Engineer: What is the target?

Analyst: A phage tail protein from Burkholderiales, possibly just one domain of it. The site is a mostly helical surface with adjoining loops.

Engineer: The target sequence is: MAFNLTPTETFKETVTVNVKQANGGWKQDSYIGEFKRASEEERKALAALSDVDLVRDRLVGWSMKDDNKNDVPFTPENLDALCSFTAAVRETAVTFWQANLGAKQKN

The starting design, an 88-residue minibinder, is: SREELARELKRNAEELLDLFFEVVGEERPSPEQIERLERRARRLERTARRFARILRESGASEEERKVARIARNAYDYARSVLDRAREQ

Co-folded model of the target and the binder:
């Protein structure tokens, strides 16, 4: 078993958001986000950011589809839409931390 | 004093963040880790409520707003872990 001292600068992780529906039920939405990895030195500074500022700084791409299976491109406009959706931006931030800190490395 | 409360809040937030970082990396956090996280989050919330009350009455400096933001972030991150743990 090996340990890589220079992991990739980015990683991909699935973000899953539970969205309250007008009918009172819940719908689970998901997308695959690509994130810049944070070093130990960056951790405290990044933890002081708002969810929006963290996501804008760390999320650098995504694979996302709408309900009609059409791609939702990673654009400034669509990122603004994600960030104005409080539950989505929060789950994106938490997912970033889980993946950045919690992934057990096999190599 | 107000300065003492801000320092207490910042300390509590930093301690909660350290615990969050310890726990968020666990695939299955232990019941003890979850309990510690919840206790620290409750302590932070109580201190933050006291601080917020003072700031509403007197206005807040930029540094005080930063401390409050750090505390809110710490609390919300801890809640996310705690809520995910209950979904099991």
């Amino acid at each position: 078993m090996a340990f890589n001292l220079t992991p990739t600068e980015t990683f991909k992780e699935t973000v899953t958001v539970n969205v309250k529906q007008a009918n009172g039920g819940w719908k689970q939405d998901s997308y695959i986000g690509e994130f810049k990895r944070a070093s130990e030195e960056e951790r405290k500074a990044l933890a002081a950011l708002s969810d929006v500022d963290l996501v804008r700084d760390r999320l650098v791409g995504w694979s996302m589809k709408d309900d009609n299976k059409n791609d939702v491109p990673f654009t400034p406009e669509n990122l603004d839409a994600l960030c104005s959706f409080t539950a989505a931006v929060r789950e994106t931030a938490v997912t970033f931390w889980q993946a950045n800190l919690g992934a057990k490395q096999k190599n | 004093s107000r300065e003492e409360l801000a320092r207490e809040l910042k300390r509590n937030a930093e301690e909660l963040l350290d615990l969050f970082f310890e726990v968020v990396g666990e695939e299955r956090p232990s019941p003890e880790q979850i309990e510690r996280l919840e206790r620290r989050a409750r302590r932070l919330e109580r201190t933050a409520r006291r601080f917020a009350r003072i700031l509403r009455e007197s206005g807040a400096s930029e540094e005080e707003r930063k401390v409050a933001r750090i505390a809110r972030n710490a609390y919300d991150y801890a809640r996310s872990v705690l809520d995910r743990a209950r979904e099991q």

How do they meet?

Analyst: The binder's first helix packs against target Arg43, Ala47, Trp97, Gln98 and Leu101, while its third contacts the backbone of Ala47 and Leu49 and the helix carrying Arg90 through Gln98. All structures and binding outcomes here are computed predictions, not measurements.

Engineer: With that design as the baseline, what does I70Q do?

Analyst: Predicted binding is about the same. Binder Ile70, on the third helix, only grazes target Ala48, and glutamine makes no lasting contact, so little seems to be at stake.

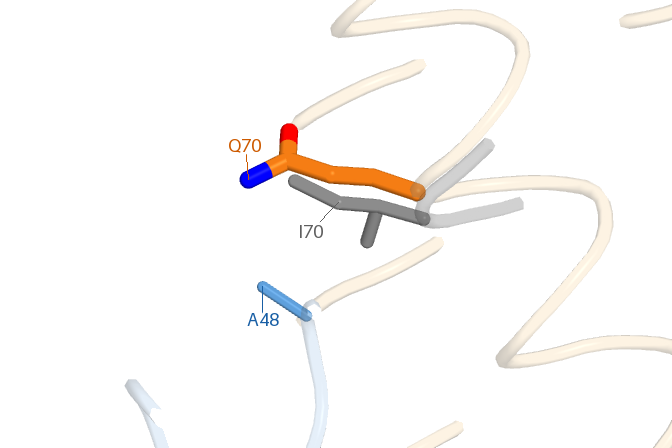
I70Q near target Ala48, with the old side chain gray, the new one orange and target residues blue. Dashes in these pictures mark polar contacts in a single prediction; the text goes by what most predictions agree on, which may be fewer bonds.

Engineer: And D18E, on the first helix?

Analyst: The mutant is about as likely to bind, by the model. Binder Asp18 brushes target Lys44, whereas the longer glutamate forms a salt bridge with Arg43. That brings no evident gain, perhaps because water competes for exposed charges.

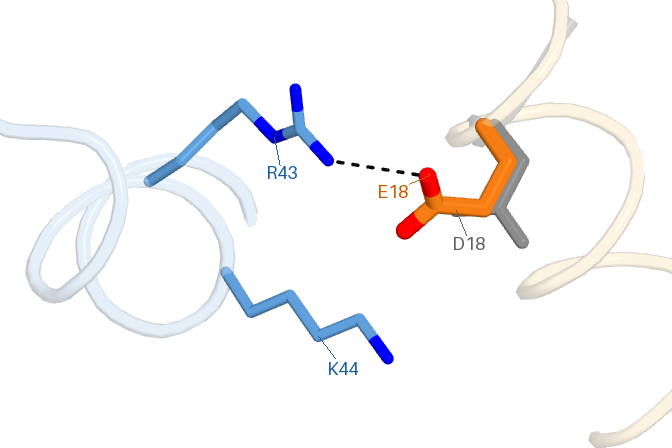
D18E with target Arg43 and Lys44.

Engineer: What about V24A+G25F+D76Y?

Analyst: It is predicted to bind more weakly. In the baseline, binder Val24 packs on target Gln98, loop residue Gly25 skims Leu101, and Asp76 pairs with Arg90. The mutant has no reliable docked structure, so lost packing, added bulk or the missing charge could each contribute.

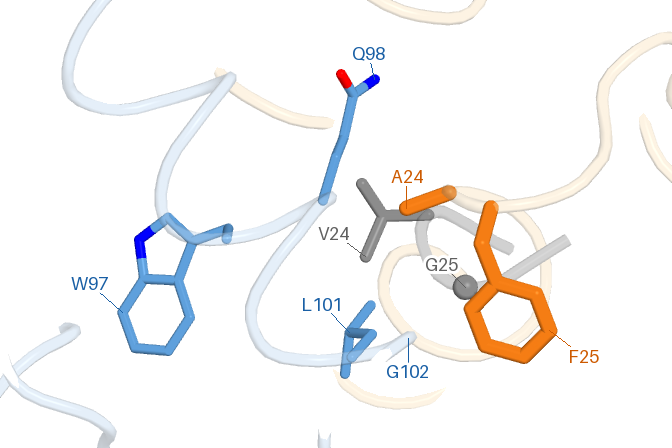
V24A and G25F with target Trp97, Gln98, Leu101 and Gly102.

Engineer: How does A6R+D76E+V81A fare?

Analyst: The binding prediction hardly moves. Binder positions 6 and 81 make no steady target contact before or after. Glu76 keeps the packing and salt bridge with target Arg90, though it also comes near the like-charged Asp51.

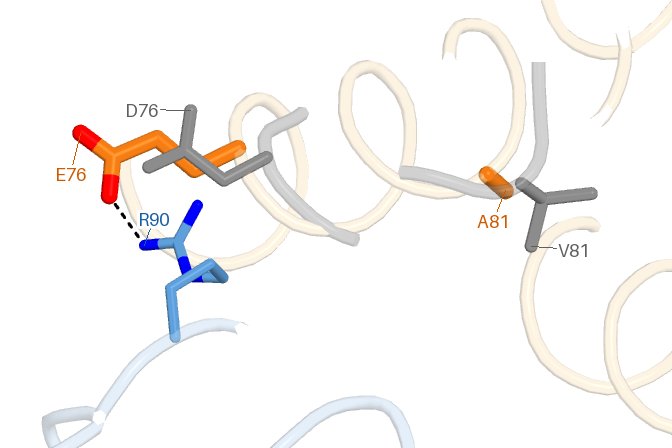
D76E and V81A with target Arg90.

Engineer: What happens with G25P+E87R?

Analyst: This mutant is predicted to bind more tightly and becomes the baseline. Binder Pro25 packs on target Leu101, which glycine hardly reached, and may stiffen the loop. On the third helix, Glu87 only brushed target Asn18, while Arg87 forms a salt bridge with Glu91. Either mutation, or both, could be responsible.

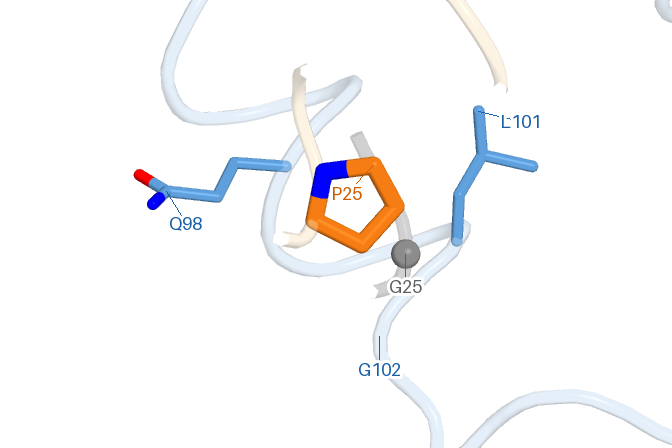
G25P with target Gln98, Leu101 and Gly102.

Engineer: And L17Y+Y77L+R87T?

Analyst: By the model, it is far less likely to bind, and it has no dependable pose. In the baseline, binder Leu17 packs on target Ala47, Tyr77 packs on Val94 and Trp97 and hydrogen-bonds to the latter, and Arg87 pairs with Glu91. Losing the aromatic ring at 77 may matter, but all these contacts are disturbed together.

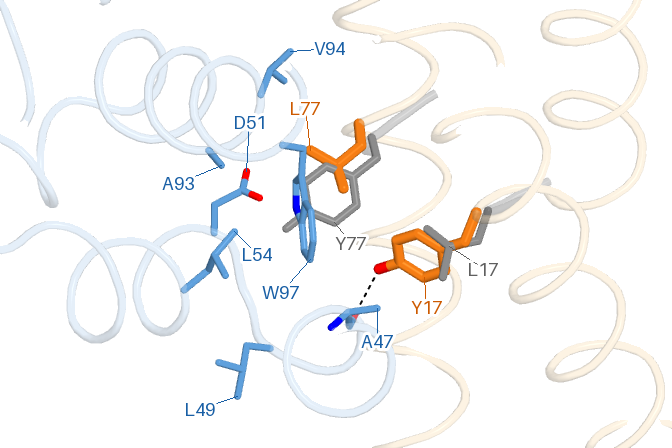
Y77L and L17Y with target Ala47, Leu54, Val94, Trp97 and neighbors.

Engineer: What does Y77W do alone?

Analyst: Predicted binding is much tighter, making this the baseline. Binder Trp77 still packs on target Val94 and Trp97, adds Ala47 and Leu54, and hydrogen-bonds to Asp51 instead of Trp97. The larger ring probably fills this hydrophobic hollow better, with its NH suiting the nearby carboxylate. The gain comes despite binder Leu17 losing its contact with Ala47.

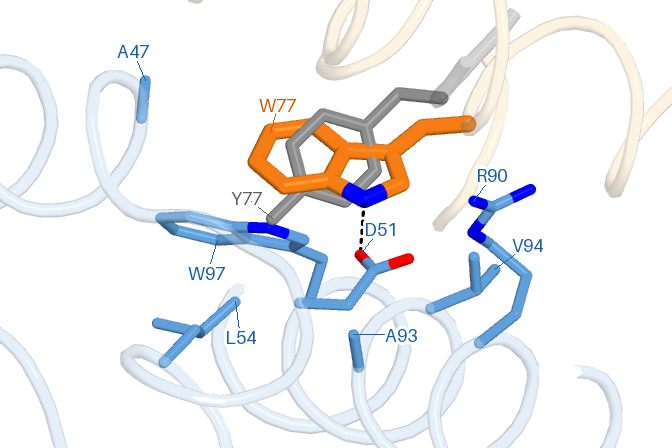
Y77W with target Ala47, Asp51, Leu54, Val94, Trp97 and neighbors.

Engineer: What about D76N?

Analyst: The model finds it about equally likely to bind. Binder Asn76 still packs on target Arg90 but loses the salt bridge, while binder Ser80 gains a hydrogen bond to target Glu91. The charge at 76 looks dispensable.

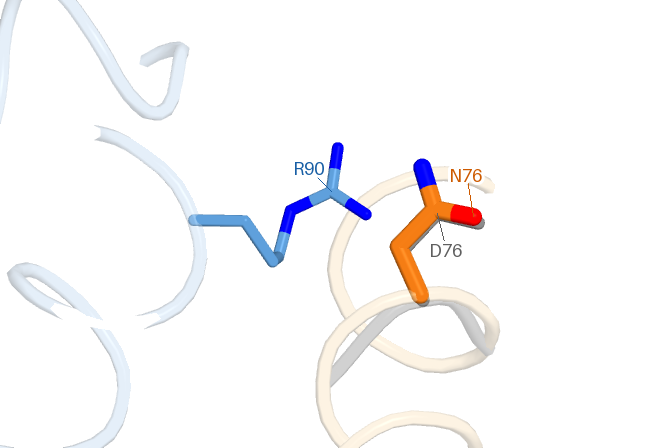
D76N beside target Arg90.

Engineer: And K10Q+D76N together?

Analyst: Predicted binding stays level, so the baseline keeps Lys10 and Asp76. Binder position 10, on the first helix, has no stable target contact with either side chain, and Asn76 and Ser80 behave as in the single mutant.

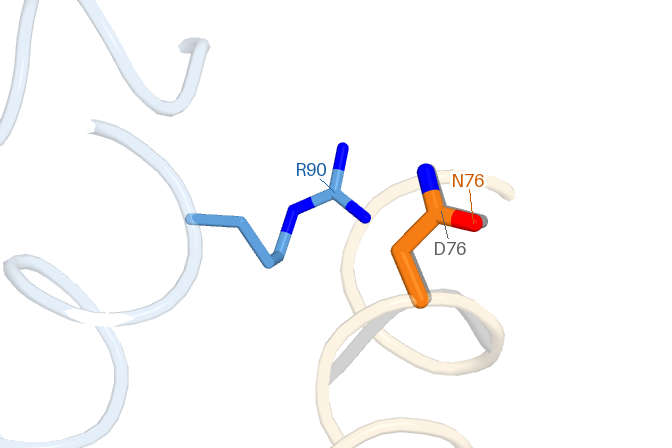
D76N, from K10Q+D76N, beside target Arg90.

Engineer: How does R84I compare?

Analyst: It is predicted to bind far more weakly. Binder Arg84, on the third helix, forms a salt bridge with target Glu91, packs on Val94 and hydrogen-bonds to Thr95 and Gln98. Isoleucine can make none of those polar interactions, which probably explains why no convincing complex emerges.

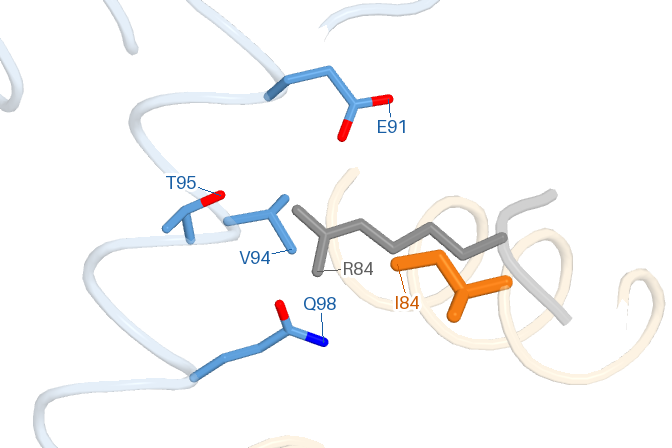
R84I with target Glu91, Val94, Thr95 and Gln98.

Engineer: What about D76F+R84K?

Analyst: Binding is much less likely, by the model. Binder Lys84 keeps the salt bridge with target Glu91 but loses Val94, Thr95 and Gln98, and Phe76 packs on Arg90 without a salt bridge. New contacts from binder Arg69 to target Leu49 and binder Ser80 to target Glu91 don't compensate. Charge alone at 84 seems insufficient, although Phe76 may share the blame.

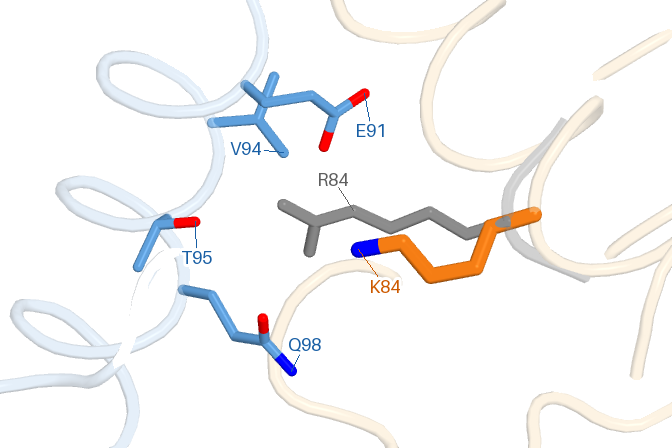
R84K with target Glu91, Val94, Thr95 and Gln98.

Engineer: And D76H+R84E?

Analyst: The prediction is for far weaker binding. Binder Glu84 loses the arginine's contacts and merely grazes target Asn18, plausibly repelled by Glu91. His76 gives up the salt bridge and only brushes target Asp51 and Arg90, though binder Ser80 gains its hydrogen bond to Glu91.

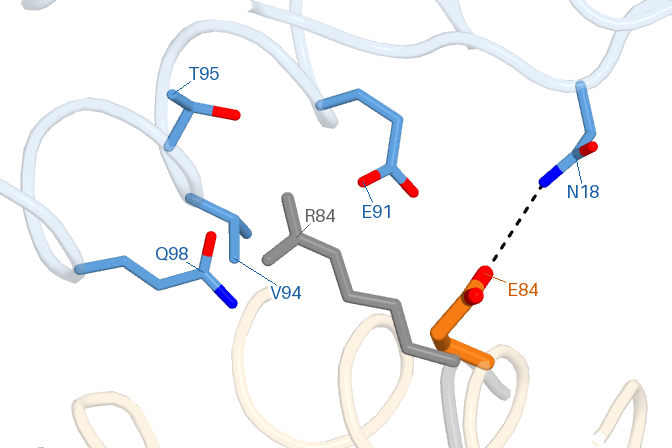
R84E with target Asn18, Glu91, Val94, Thr95 and Gln98.

Engineer: What does E27K+W77E+R84Y give?

Analyst: A mutant far less likely to bind, by the model, with no trustworthy pose. Binder Glu27, in a loop, has no steady contact to lose. Replacing both Trp77 and Arg84 is the likelier cause, especially as glutamate would put a negative charge in the hydrophobic hollow beside target Asp51.

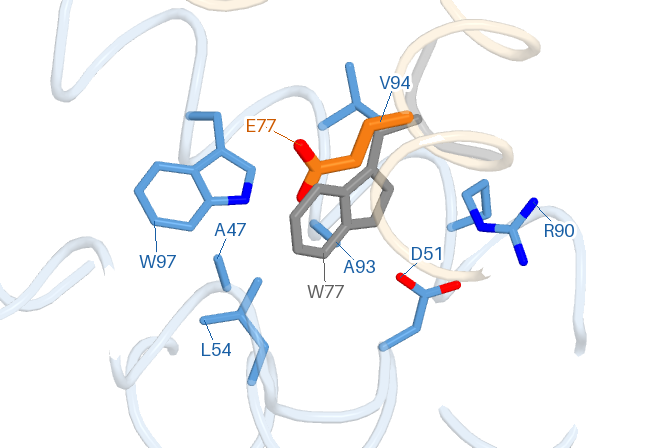
W77E laid onto the earlier design's pose, with target Ala47, Asp51, Leu54, Val94, Trp97 and neighbors.

Engineer: How about R7E?

Analyst: Predicted binding is essentially unchanged. Binder position 7, early in the first helix, makes no lasting target contact either way, which is presumably why reversing its charge is tolerated.

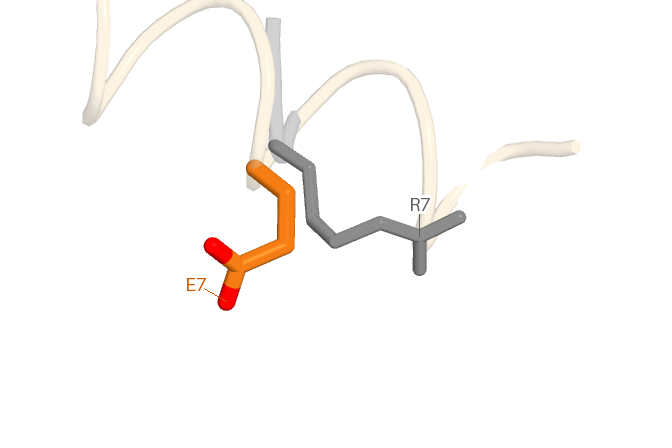
R7E, with no target residue close enough to be drawn.

Engineer: And N73H+R84E?

Analyst: It is predicted to bind much more weakly and cannot be placed with confidence. Binder Asn73, on the third helix, hydrogen-bonds to the backbone of target Ala47 and Leu49, a fit that histidine may not reproduce. But Arg84 is lost too, so the cost of His73 is unknown.

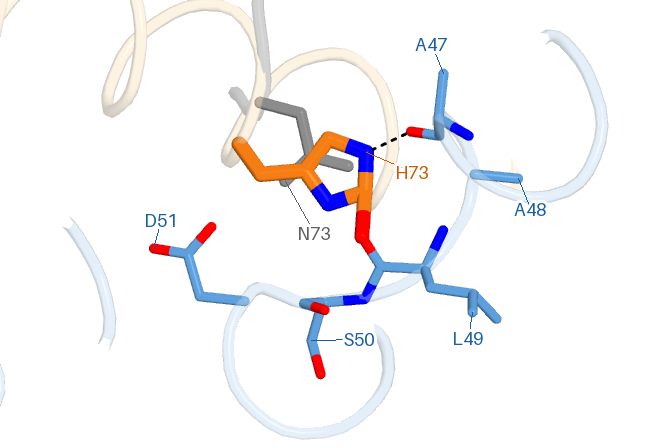
N73H with target Ala47, Ala48, Leu49, Ser50 and Asp51.

Engineer: What does E45D do?

Analyst: By the model, the chance of binding barely changes. Binder position 45 is on the second helix, and neither acidic side chain engages the target.

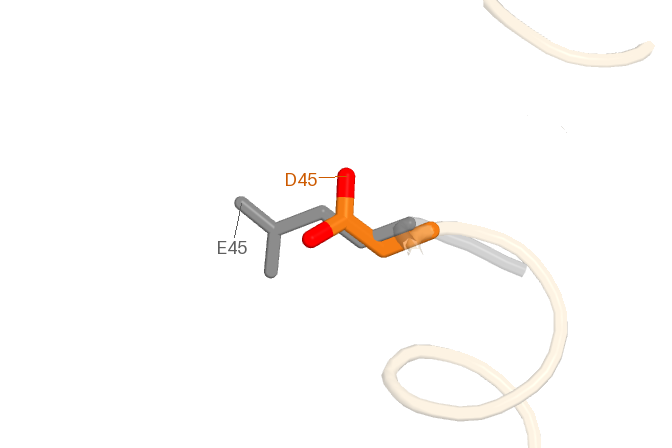
E45D, with no target residue near enough to show.

Engineer: What about R69Y+R84K?

Analyst: This mutant is far less likely to bind, by the model, and lacks a reliable pose. Binder Arg69, on the third helix, only skims target Ala48 in the baseline, so suspicion falls on Lys84, which cannot match arginine's spread of hydrogen bonds. Tyr69 could also contribute.

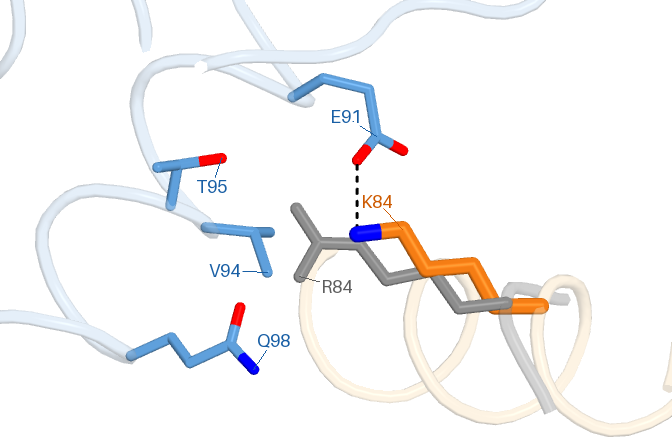
R84K, from R69Y+R84K, with target Glu91, Val94, Thr95 and Gln98.

Engineer: How does F21Y+E57R+D76N fare?

Analyst: It is predicted to bind more tightly, and the baseline takes all three mutations. Binder Tyr21, on the first helix, packs on target Arg43, Trp97 and Leu101 just as phenylalanine did. Position 57, on the second helix, makes no steady contact before or after. Asn76 keeps its packing on target Arg90 without the salt bridge, and made no clear difference alone. The contacts don't explain this gain.

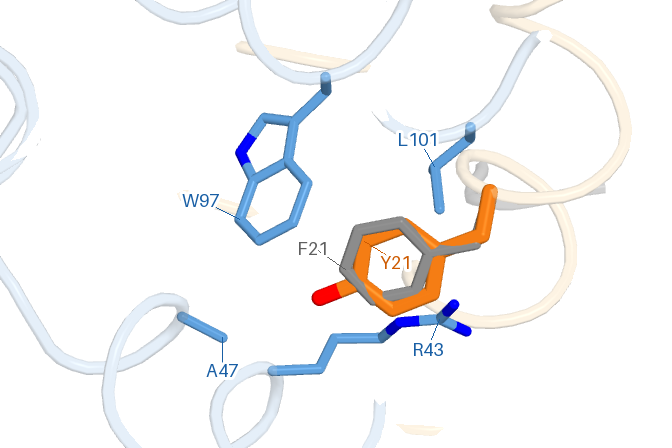
F21Y with target Arg43, Ala47, Trp97 and Leu101.

Engineer: And E27P+L44V?

Analyst: Predicted binding is much as before. Binder Glu27 now brushes target Lys106, and proline gives up that marginal contact. Binder position 44, on the second helix, has no steady target contact as leucine or valine.

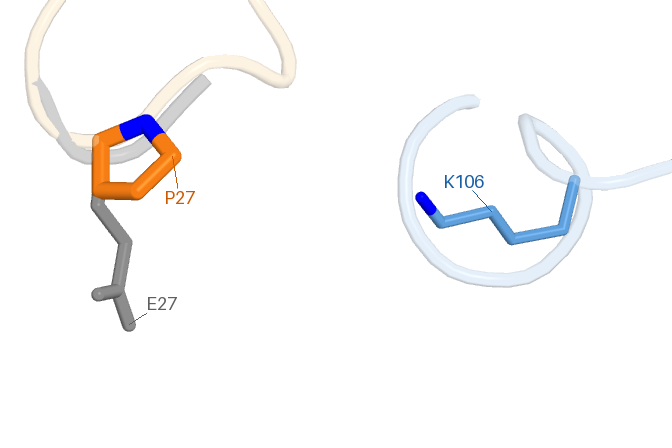
E27P near target Lys106.

Engineer: Which design is best overall?

Analyst: The one carrying F21Y+G25P+E57R+D76N+Y77W+E87R. It is predicted to bind far more tightly than the start, with a confidently modelled interface. Its sequence is: SREELARELKRNAEELLDLFYEVVPEERPSPEQIERLERRARRLERTARRFARILRRSGASEEERKVARIARNAYNWARSVLDRARRQ

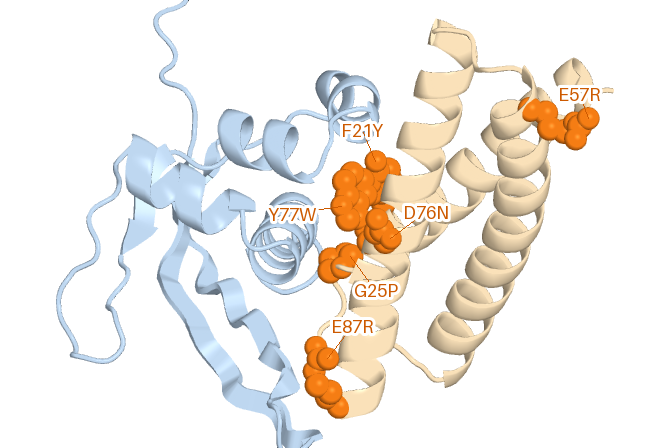
The final complex, with the target pale blue, the binder pale orange and side chains that differ from the start as orange spheres.

Engineer: So what does this target want from a binder?

Analyst: The predictions favor tryptophan at binder position 77, packed among target Ala47, Leu54, Val94 and Trp97 and hydrogen-bonded to Asp51. They also favor arginine at 84, linking target Glu91, Thr95 and Gln98. Every mutant replacing it is predicted to bind far more weakly, even with lysine, though only isoleucine appears as a lone mutation.

Around these, binder Phe20, Tyr21, Val24 and Pro25 supply aromatic and nonpolar packing across target Trp97, Leu101 and their neighbors. Binder Asn73 hydrogen-bonds to the target backbone and Ser80 to Glu91, though neither is tested alone. Binder Arg87 arrives with Pro25, but ends up packing on target Asn18, so its salt bridge may not be essential.

Binder position 76 accepts aspartate, glutamate or asparagine against target Arg90, and an extra salt bridge from position 18 brings no predicted gain. The predictions argue against replacing Arg84 and, less directly, against a smaller or acidic side chain at 77.